# Substitutions in a minibinder against a Serratia IrmA family protein

The target was an IrmA family protein from an unclassified Serratia.

Target sequence: MKTALLVGLSALSLPSWAVIELWHSDTVWANQGMCAATFTLDGGGSDGSGRGIGRLEIAIDVLDKSGKRLDSDTLEVEPFSDSEATRYQTAQLIGEDYCKDNLIINVTRVTEAVNGKMRVLPLSALGSRDFKPFTVNIAGKE

Starting binder sequence: DEARRRYNRLAQILEQPFERLARRGDLSPEERAFSERVLAKAFRMARLGLSPSKEDQDAMVEVARIIARANKRRRERQ

A model of the two together, with the target as the first chain:
């Protein structure tokens, strides 16, 4: 890196990290075995800090209810500003697998893009809410 | 008029993923042209309150397939 310390300091120096909550909010059957699963993210709205959240790329494993990995995918999320207008964002997973019931969407990595530069966020920056039928799990390293 | 509501909602859901893929150059010219045409028609029909034909509905499914395939190609390059 120029240094890994710069990334670490940025992540650790945010003492009031707003947890970005993520949940499965809808699935639309597109006919012919194709589905679009929509996820909602809550960035917390305005906290007066002036800080936003850059575009997110959220790597996920698609697991069946027994925890077997079926595939991998990515949720792409538009930026949040420090504003109630961008409090909520959506992201989509599109494919035949998403017509299945009771999938576990296991988050394994979160990267934030700011001005074309990527950084890895700690997984603790995300939380989940329980909305059926898909479960969202935030993976730990252990 | 469930078909109309589903068709309209699909167009809204697919627009952003399509635009992102198009911006990144992840779609072939044929895939981009087809998807753009179908989505533009869907938005126009929604404004006019028109119901999609079966052909319109099948075309929207193909847009979803195009997007899914393009996302898979992108992932496999990683």
């Amino acid at each position: 890196m120029k240094t890994a310390l710069l990334v670490g300091l940025s992540a650790l120096s945010l003492p009031s990290w707003a947890v970005i909550e993520l949940w499965h909010s809808d699935t639309v059957w597109a006919n012919q075995g194709m589905c679009a699963a929509t996820f909602t993210l809550d960035g917390g709205g305005s906290d007066g800090s002036g800080r936003g959240i850059g575009r997110l790329e959220i790597a996920i494993d698609v697991l069946d209810k027994s925890g077997k990995r079926l595939d991998s995918d990515t949720l792409e999320v538009e930026p949040f500003s420090d504003s109630e207008a961008t409090r909520y964002q959506t992201a989509q997973l599109i494919g035949e697998d998403y017509c299945k019931d009771n999938l576990i969407i296991n988050v394994t990595r979160v990267t934030e893009a700011v001005n074309g530069k990527m950084r890895v966020l700690p997984l603790s920056a995300l939380g989940s809410r329980d909305f059926k039928p898909f479960t969202v799990n935030i993976a730990g390293k252990e | 008029d469930e078909a109309r509501r589903r068709y309209n909602r699909l167009a809204q859901i697919l627009e952003q993923p399509f635009e992102r893929l198009a911006r990144r150059g992840d779609l072939s010219p044929e895939e981009r042209a087809f998807s753009e045409r179908v989505l533009a028609k869907a938005f126009r029909m929604a404004r006019l309150g028109l119901s999609p034909s079966k052909e319109d509905q099948d075309a929207m499914v193909e847009v979803a397939r195009i997007i899914a395939r393009a996302n898979k190609r992108r992932r496999e390059r990683q």

All structures and effects on binding described here were computed from a model's assessment of the interface, and none was measured.

## Round 1

The binder was changed by R20->Y, A64->V and R65->W, and the predicted result was a large impairment of binding. In helix 1, Y20 traded arginine's salt bridges with target E76 and E78 for hydrogen bonds to E78. In helix 3, V64 added contact with target A30, while W65 reached target E96 but lost the hydrogen bond to the target's Q32 backbone. Removing positive charge beside the glutamates was a plausible cost, though no substitution was isolated. The starting sequence remained the working design.

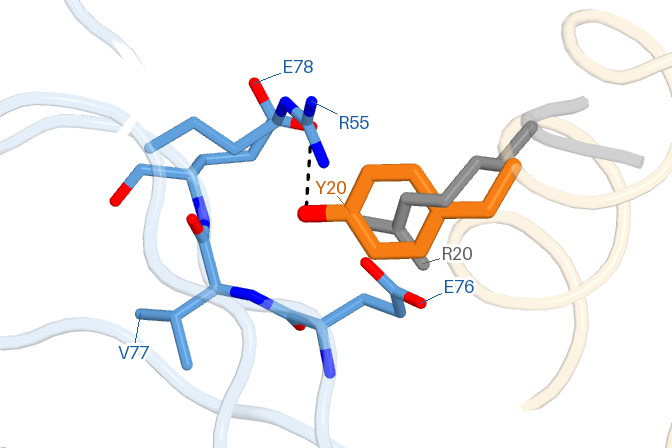
R20->Y near target R55, E76 and E78, with the old side chain gray, the new one orange and target residues blue. In every panel, a dashed line is a polar contact in that particular model; only those that persist from model to model count as bonds in the text.

## Round 2

The A64->I variant was predicted to bind about as strongly as the working design. The larger helix 3 side chain kept target M34 and reached I94, but binder R20 lost its salt bridge with target E76, and binder D58 its hydrogen bond to target Q32. Gains and losses may have cancelled, and alanine stayed.

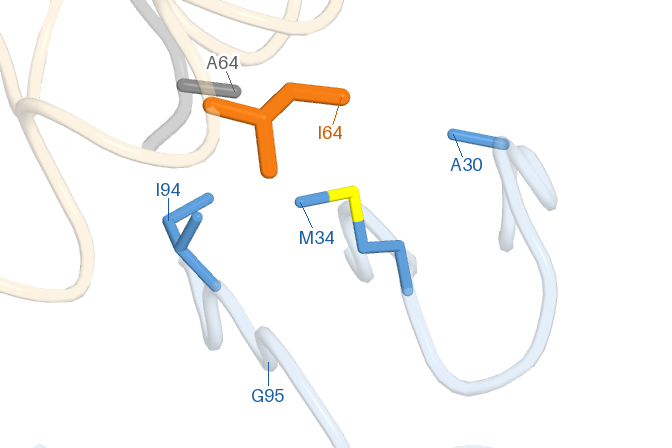
A64->I with target A30, M34 and I94.

## Round 3

For L10->V, the computed call was no difference. Leucine in helix 1 had rested against target V28 and A30, whereas the shorter valine reached only A30. A smaller nonpolar group apparently sufficed, but it was not adopted.

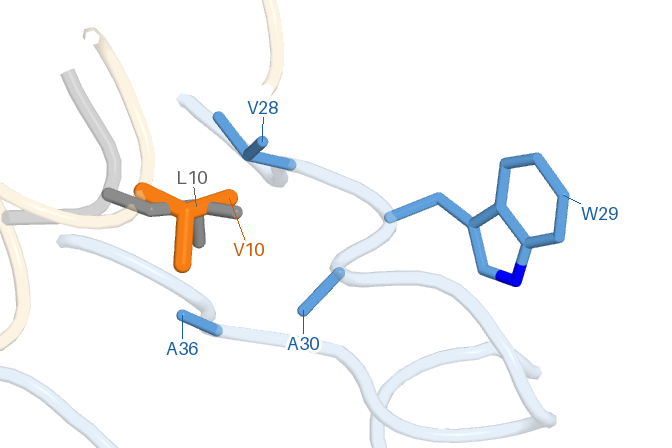
L10->V with target V28, W29 and A30.

## Round 4

In a word, the prediction for P17->S was neutral. Proline in helix 1 had lain against target Q92 and I94, which serine only grazed. Binder Q16 gained hydrogen bonds to target T90 and Q92, perhaps compensating. Proline was retained.

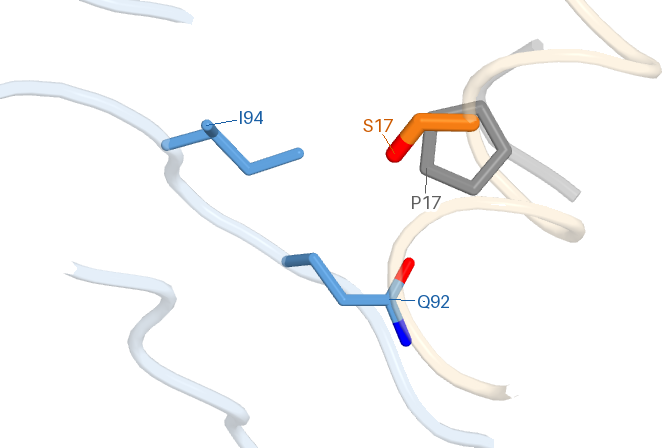
P17->S with target Q92 and I94.

## Round 5

Computed against the working design, A68->M came out flat for binding. Methionine extended this helix 3 contact from target I94 to M34, G95 and E96. Meanwhile, binder L10 and P17 lost nonpolar contacts, suggesting that one helix gained at the other's expense. The substitution was dropped.

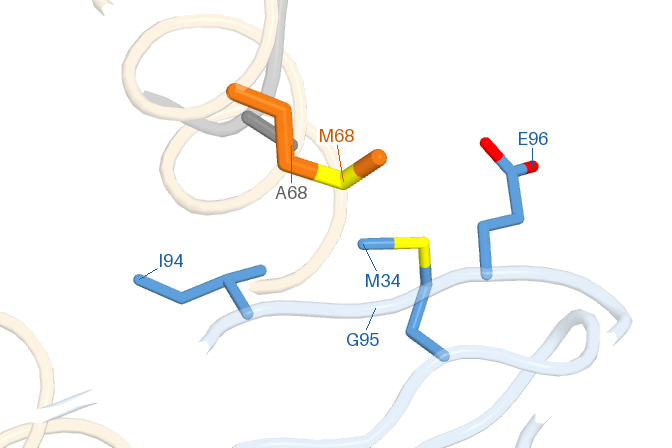
A68->M with target M34, I94, G95 and E96.

## Round 6

Introduced into helix 3, I67->F was a predicted setback for binding. Both side chains touched target I94, but with phenylalanine present, binder R74 lost its salt bridges to target E57 and E76. The ring may have shifted that end of the helix, and new salt bridges elsewhere did not make up the difference. Isoleucine stayed.

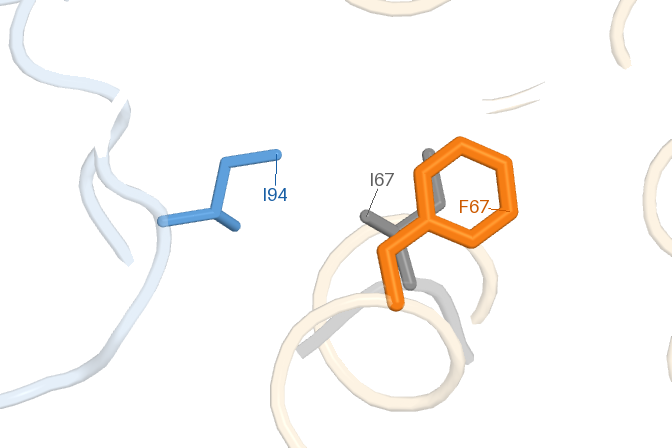
I67->F with target I94.

## Round 7

The binder received L10->T, and what followed in the model was impaired binding. Threonine made only glancing contact with target V28 and A30, and binder V61 also lost A30. Since the similarly sized valine had been tolerated, the likely problem was a hydroxyl group on a nonpolar patch. Leucine was kept.

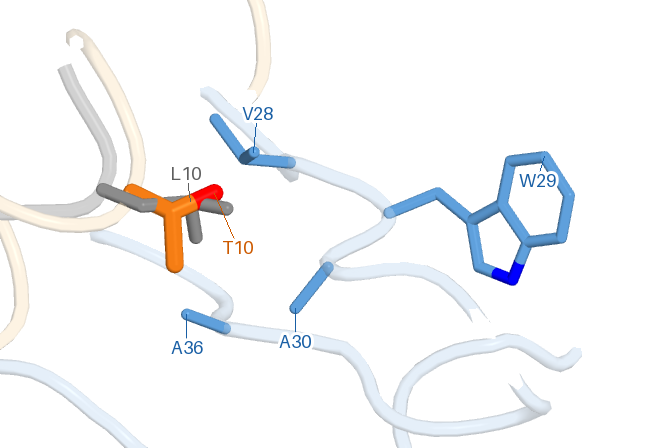
L10->T with target V28, W29 and A30.

## Round 8

The variant carrying D58->K, V61->K and R75->K, all in helix 3, was expected to bind far less strongly. K58 gave up aspartate's hydrogen bond to target Q32. K61 lost target A30 while reaching M34 and the Q32 backbone, and K75 paired with target D71 instead of D73. Binder R65 also lost a hydrogen bond to target Q32. Disturbance around that glutamine may have mattered, but the effects could not be separated, and all were discarded.

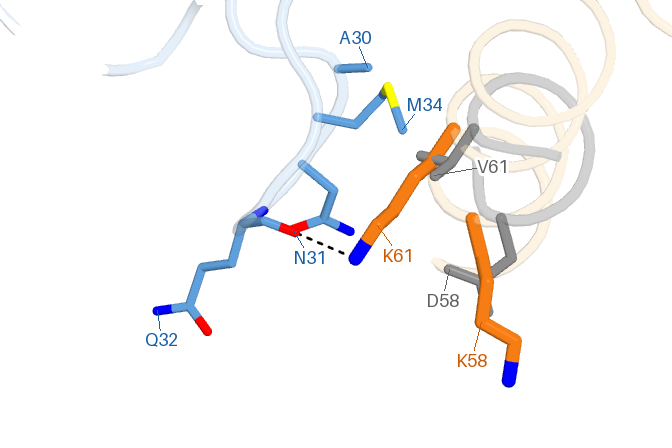
V61->K and D58->K with target A30, N31, Q32 and M34.

## Round 9

The model's call on Q16->K was no real change. Glutamine in helix 1 had leaned on target E78, while lysine scarcely reached it and formed no salt bridge. A nearby opposite charge was evidently not enough to help, and glutamine remained.

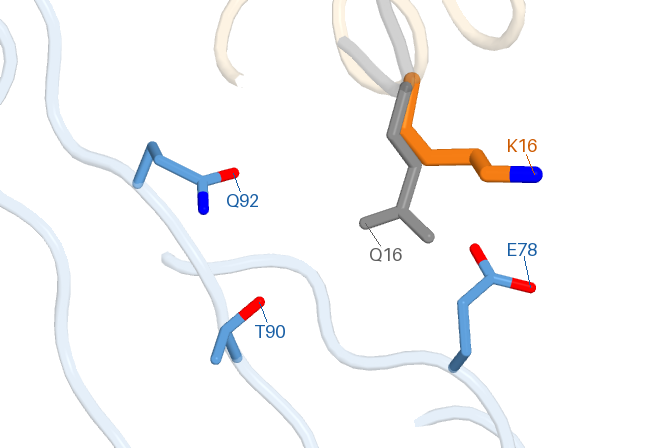
Q16->K with target E78, T90 and Q92.

## Round 10

The predicted effect of R75->Q could be summed up as neutral. Near the end of helix 3, glutamine preserved the hydrogen bond to the target's S72 backbone but lost the salt bridge with D73. That ion pair seemed dispensable, possibly because binder K72 formed another with target D71. The working design was unchanged.

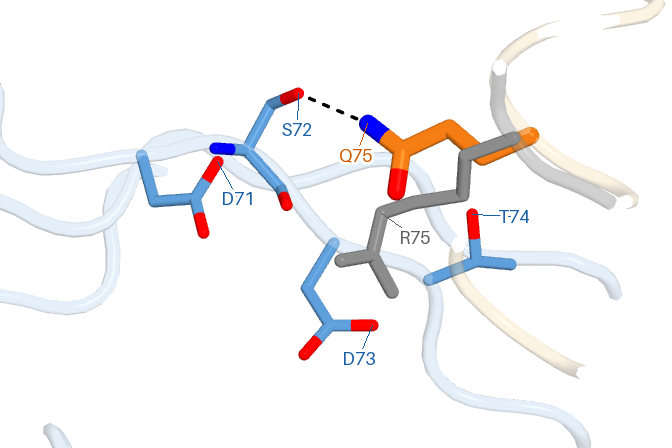
R75->Q with target D71, S72 and D73.

## Round 11

Set against the working design, Q16->M, R24->Y and R74->Y together were computed to be negative for binding. M16 only brushed the target, and Y24, also in helix 1, lost arginine's salt bridge with target E76. In helix 3, Y74 replaced salt bridges to target E57 and E76 with a hydrogen bond and a packing contact, respectively. As in round 1, losing arginines at this acidic patch was a likely but unproven cause. None was kept.

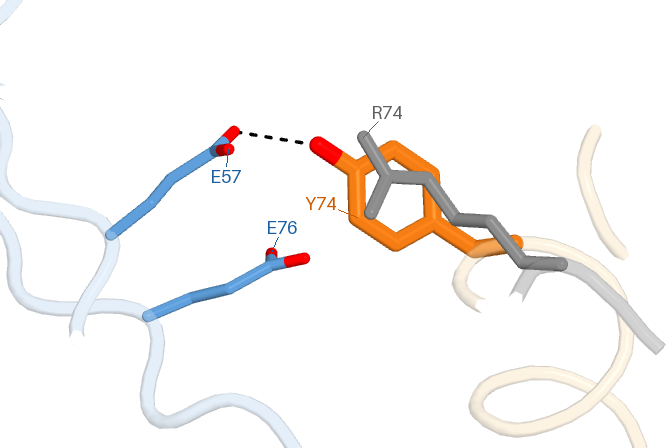
R74->Y with target E57 and E76.

## Round 12

Introduced together, L10->D, L14->D and V61->L were a severe predicted setback. The model could no longer place the binder reliably, so the new contacts were unknown. In helix 1, L10 had covered target V28 and A30, and L14 had covered I94, while V61 in helix 3 had met target A30, N31 and Q32. Burying carboxylates against nonpolar surface is generally costly, making the aspartates the likelier cause. The set was rejected.

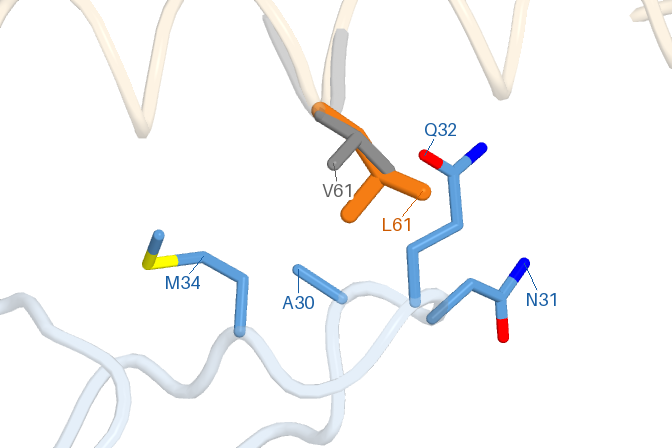
V61->L, with the variant laid onto the earlier design's pose, beside target A30, N31, Q32 and M34.

## Round 13

The binder was altered by P17->Y, and a large loss of predicted binding followed. Tyrosine still touched target Q92 and I94 and added a hydrogen bond to the Q92 backbone. However, binder L14 came away from target I94, and binder R20 stopped lying against target E76. With serine tolerated here, the ring seemed too large to let helix 1 sit closely. Proline stayed.

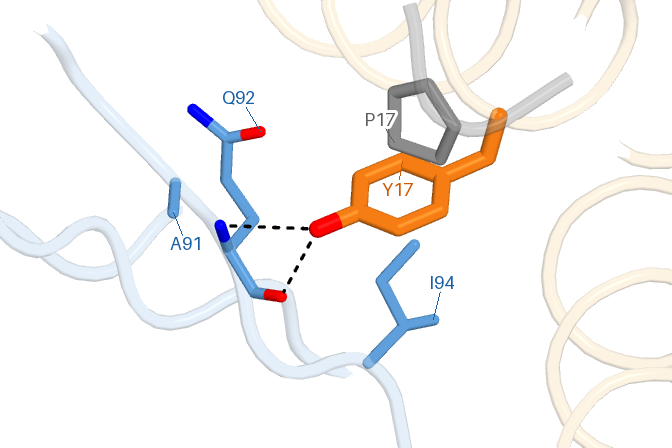
P17->Y with target A91, Q92 and I94.

## Round 14

The variant with R9->M, D58->Y and R75->A was predicted to bind less strongly. M9 in helix 1 kept target V28 but lost the salt bridge with D26. In helix 3, Y58 touched target Q32 without hydrogen bonding, and A75 left target S72 and D73 altogether. Each substitution removed polar interactions, so the cost may have been shared. None was carried forward.

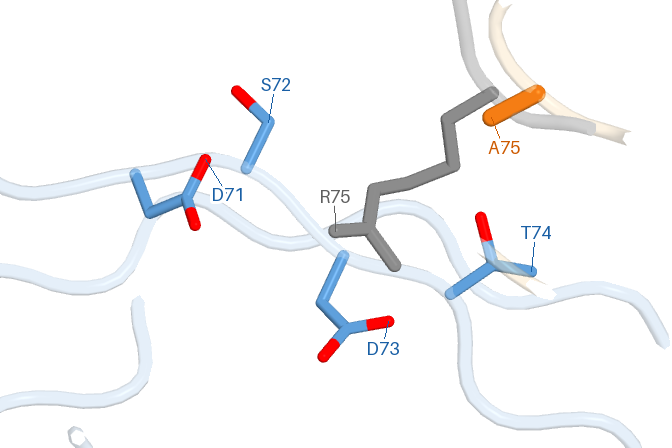
R75->A with target D71, S72 and D73.

## Round 15

For I13->V, the computed call was better. Isoleucine in helix 1 had contacted target V28 and Q92, while valine retained only Q92. The contacts did not explain the gain, although a shorter side chain might sit more easily against the target's strands. This variant became the working design.

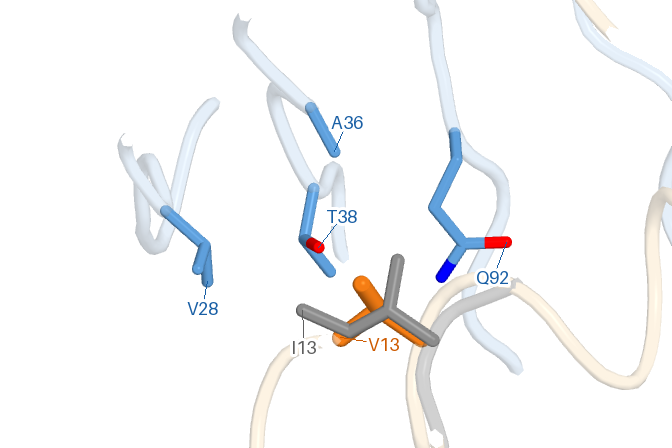
I13->V with target V28, A36, T38 and Q92.

## Round 16

In a word, the prediction for V61->L was better. Leucine kept the helix 3 contacts with target A30, N31 and Q32 and added M34, although binder D58 and R65 lost hydrogen bonds to target Q32. A more favorable fit around this loop was possible, but the contacts alone did not establish why. The gain further implicated the aspartates in round 12. L61 joined V13 in the working design.

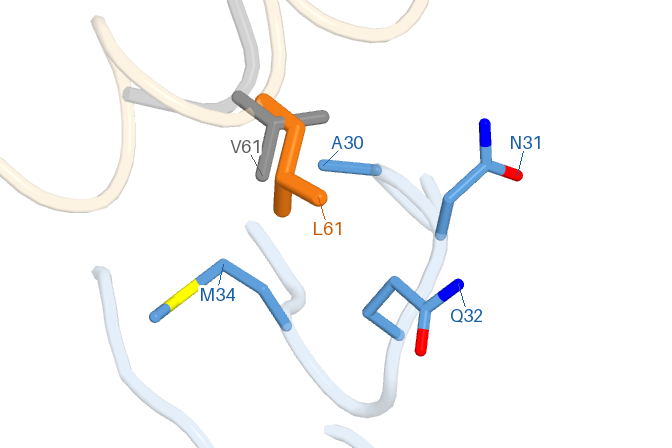
V61->L with target A30, N31, Q32 and M34.

## Round 17

Compared with the updated working design, E15->K was computed to be flat for binding. Neither side chain at this helix 1 position engaged the target consistently, which probably explained the tolerance of a charge reversal. Elsewhere, binder R9 and R65 gained hydrogen bonds, while binder R24 approached the like-charged target R55. The substitution was not adopted in this round.

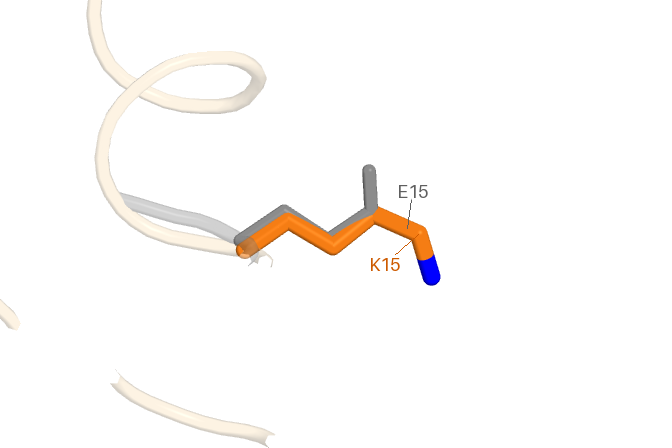
E15->K, with no target residue close enough to be drawn.

## Round 18

Placed in helix 3, N71->F was a major setback for predicted binding. Asparagine had made no lasting target contact, and phenylalanine merely skimmed target I94. Binder R74 lost its salt bridge to target E57, and binder R24 came near target R55. As in round 6, an aromatic ring may have unsettled the neighboring charge pairs. Asparagine stayed.

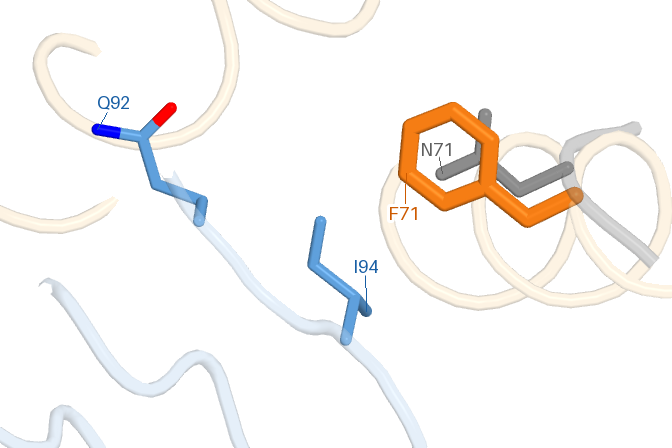
N71->F with target Q92 and I94.

## Round 19

The binder was changed by E15->K, R23->E and L61->A, and the predicted result was enhanced binding. In helix 1, K15 remained clear of the target, and E23 gave up the salt bridge that R23 had made with target E78. A61 kept target N31 and Q32 but lost A30 and M34, while binder D58 gained a hydrogen bond to target N31 and binder R6 lost one.

These contacts offered no clear explanation. E15->K had been neutral alone, pointing toward the other substitutions or the combination, and leucine's extra reach was evidently not essential. All three were carried forward.

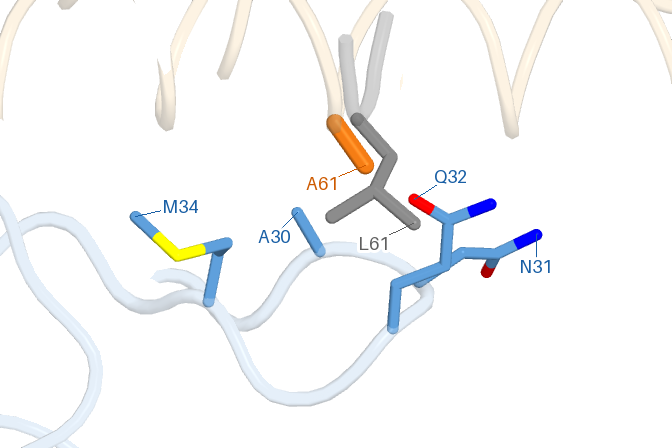
L61->A with target A30, N31, Q32 and M34.

## The resulting design

The best design overall came from round 19 and differed from the start by I13->V, E15->K, R23->E and V61->A. It was predicted to bind far better than the starting binder, with a confidently modelled interface.

Final binder sequence: DEARRRYNRLAQVLKQPFERLAERGDLSPEERAFSERVLAKAFRMARLGLSPSKEDQDAMAEVARIIARANKRRRERQ

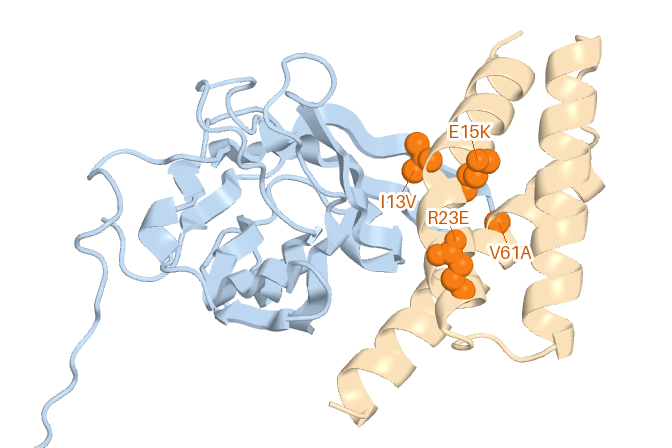
The final complex, with the target pale blue, the binder pale orange and side chains that differ from the start as orange spheres.

## What the predictions favored

The predictions favored compact, nonpolar side chains over the target's strands. Binder L10 covered target V28 and A30, binder L14, P17, I67 and A68 gathered around target I94, and binder A64 met target M34. Position 10 tolerated valine but not threonine, position 13 preferred valine to isoleucine, and position 17 accepted serine. Extra aliphatic bulk at 64 or 68 brought no net benefit.

The target's acidic patch appeared to suit arginines: binder R20 paired with target E76 and E78, binder R24 with target E76, and binder R74 with target E57 and E76. Every variant that replaced one of these arginines or broke the R74 link to E57 fared worse, though other changes always accompanied the loss.

Around target N31 and Q32, binder D58 and R65 supplied hydrogen bonds, and the improved designs accommodated either leucine or alanine at 61. At the margins, binder R6 and R9 rested on target W29 and V28, and binder R75 held the target's S72 backbone, as glutamine also could. Binder positions 15 and 16 were indifferent to lysine.

The predictions argued against aromatic rings at binder positions 17, 67 and 71 and, less directly, against acidic residues at 10 and 14. Added contacts were a poor guide on their own, since larger side chains often gained locally while interactions elsewhere were lost.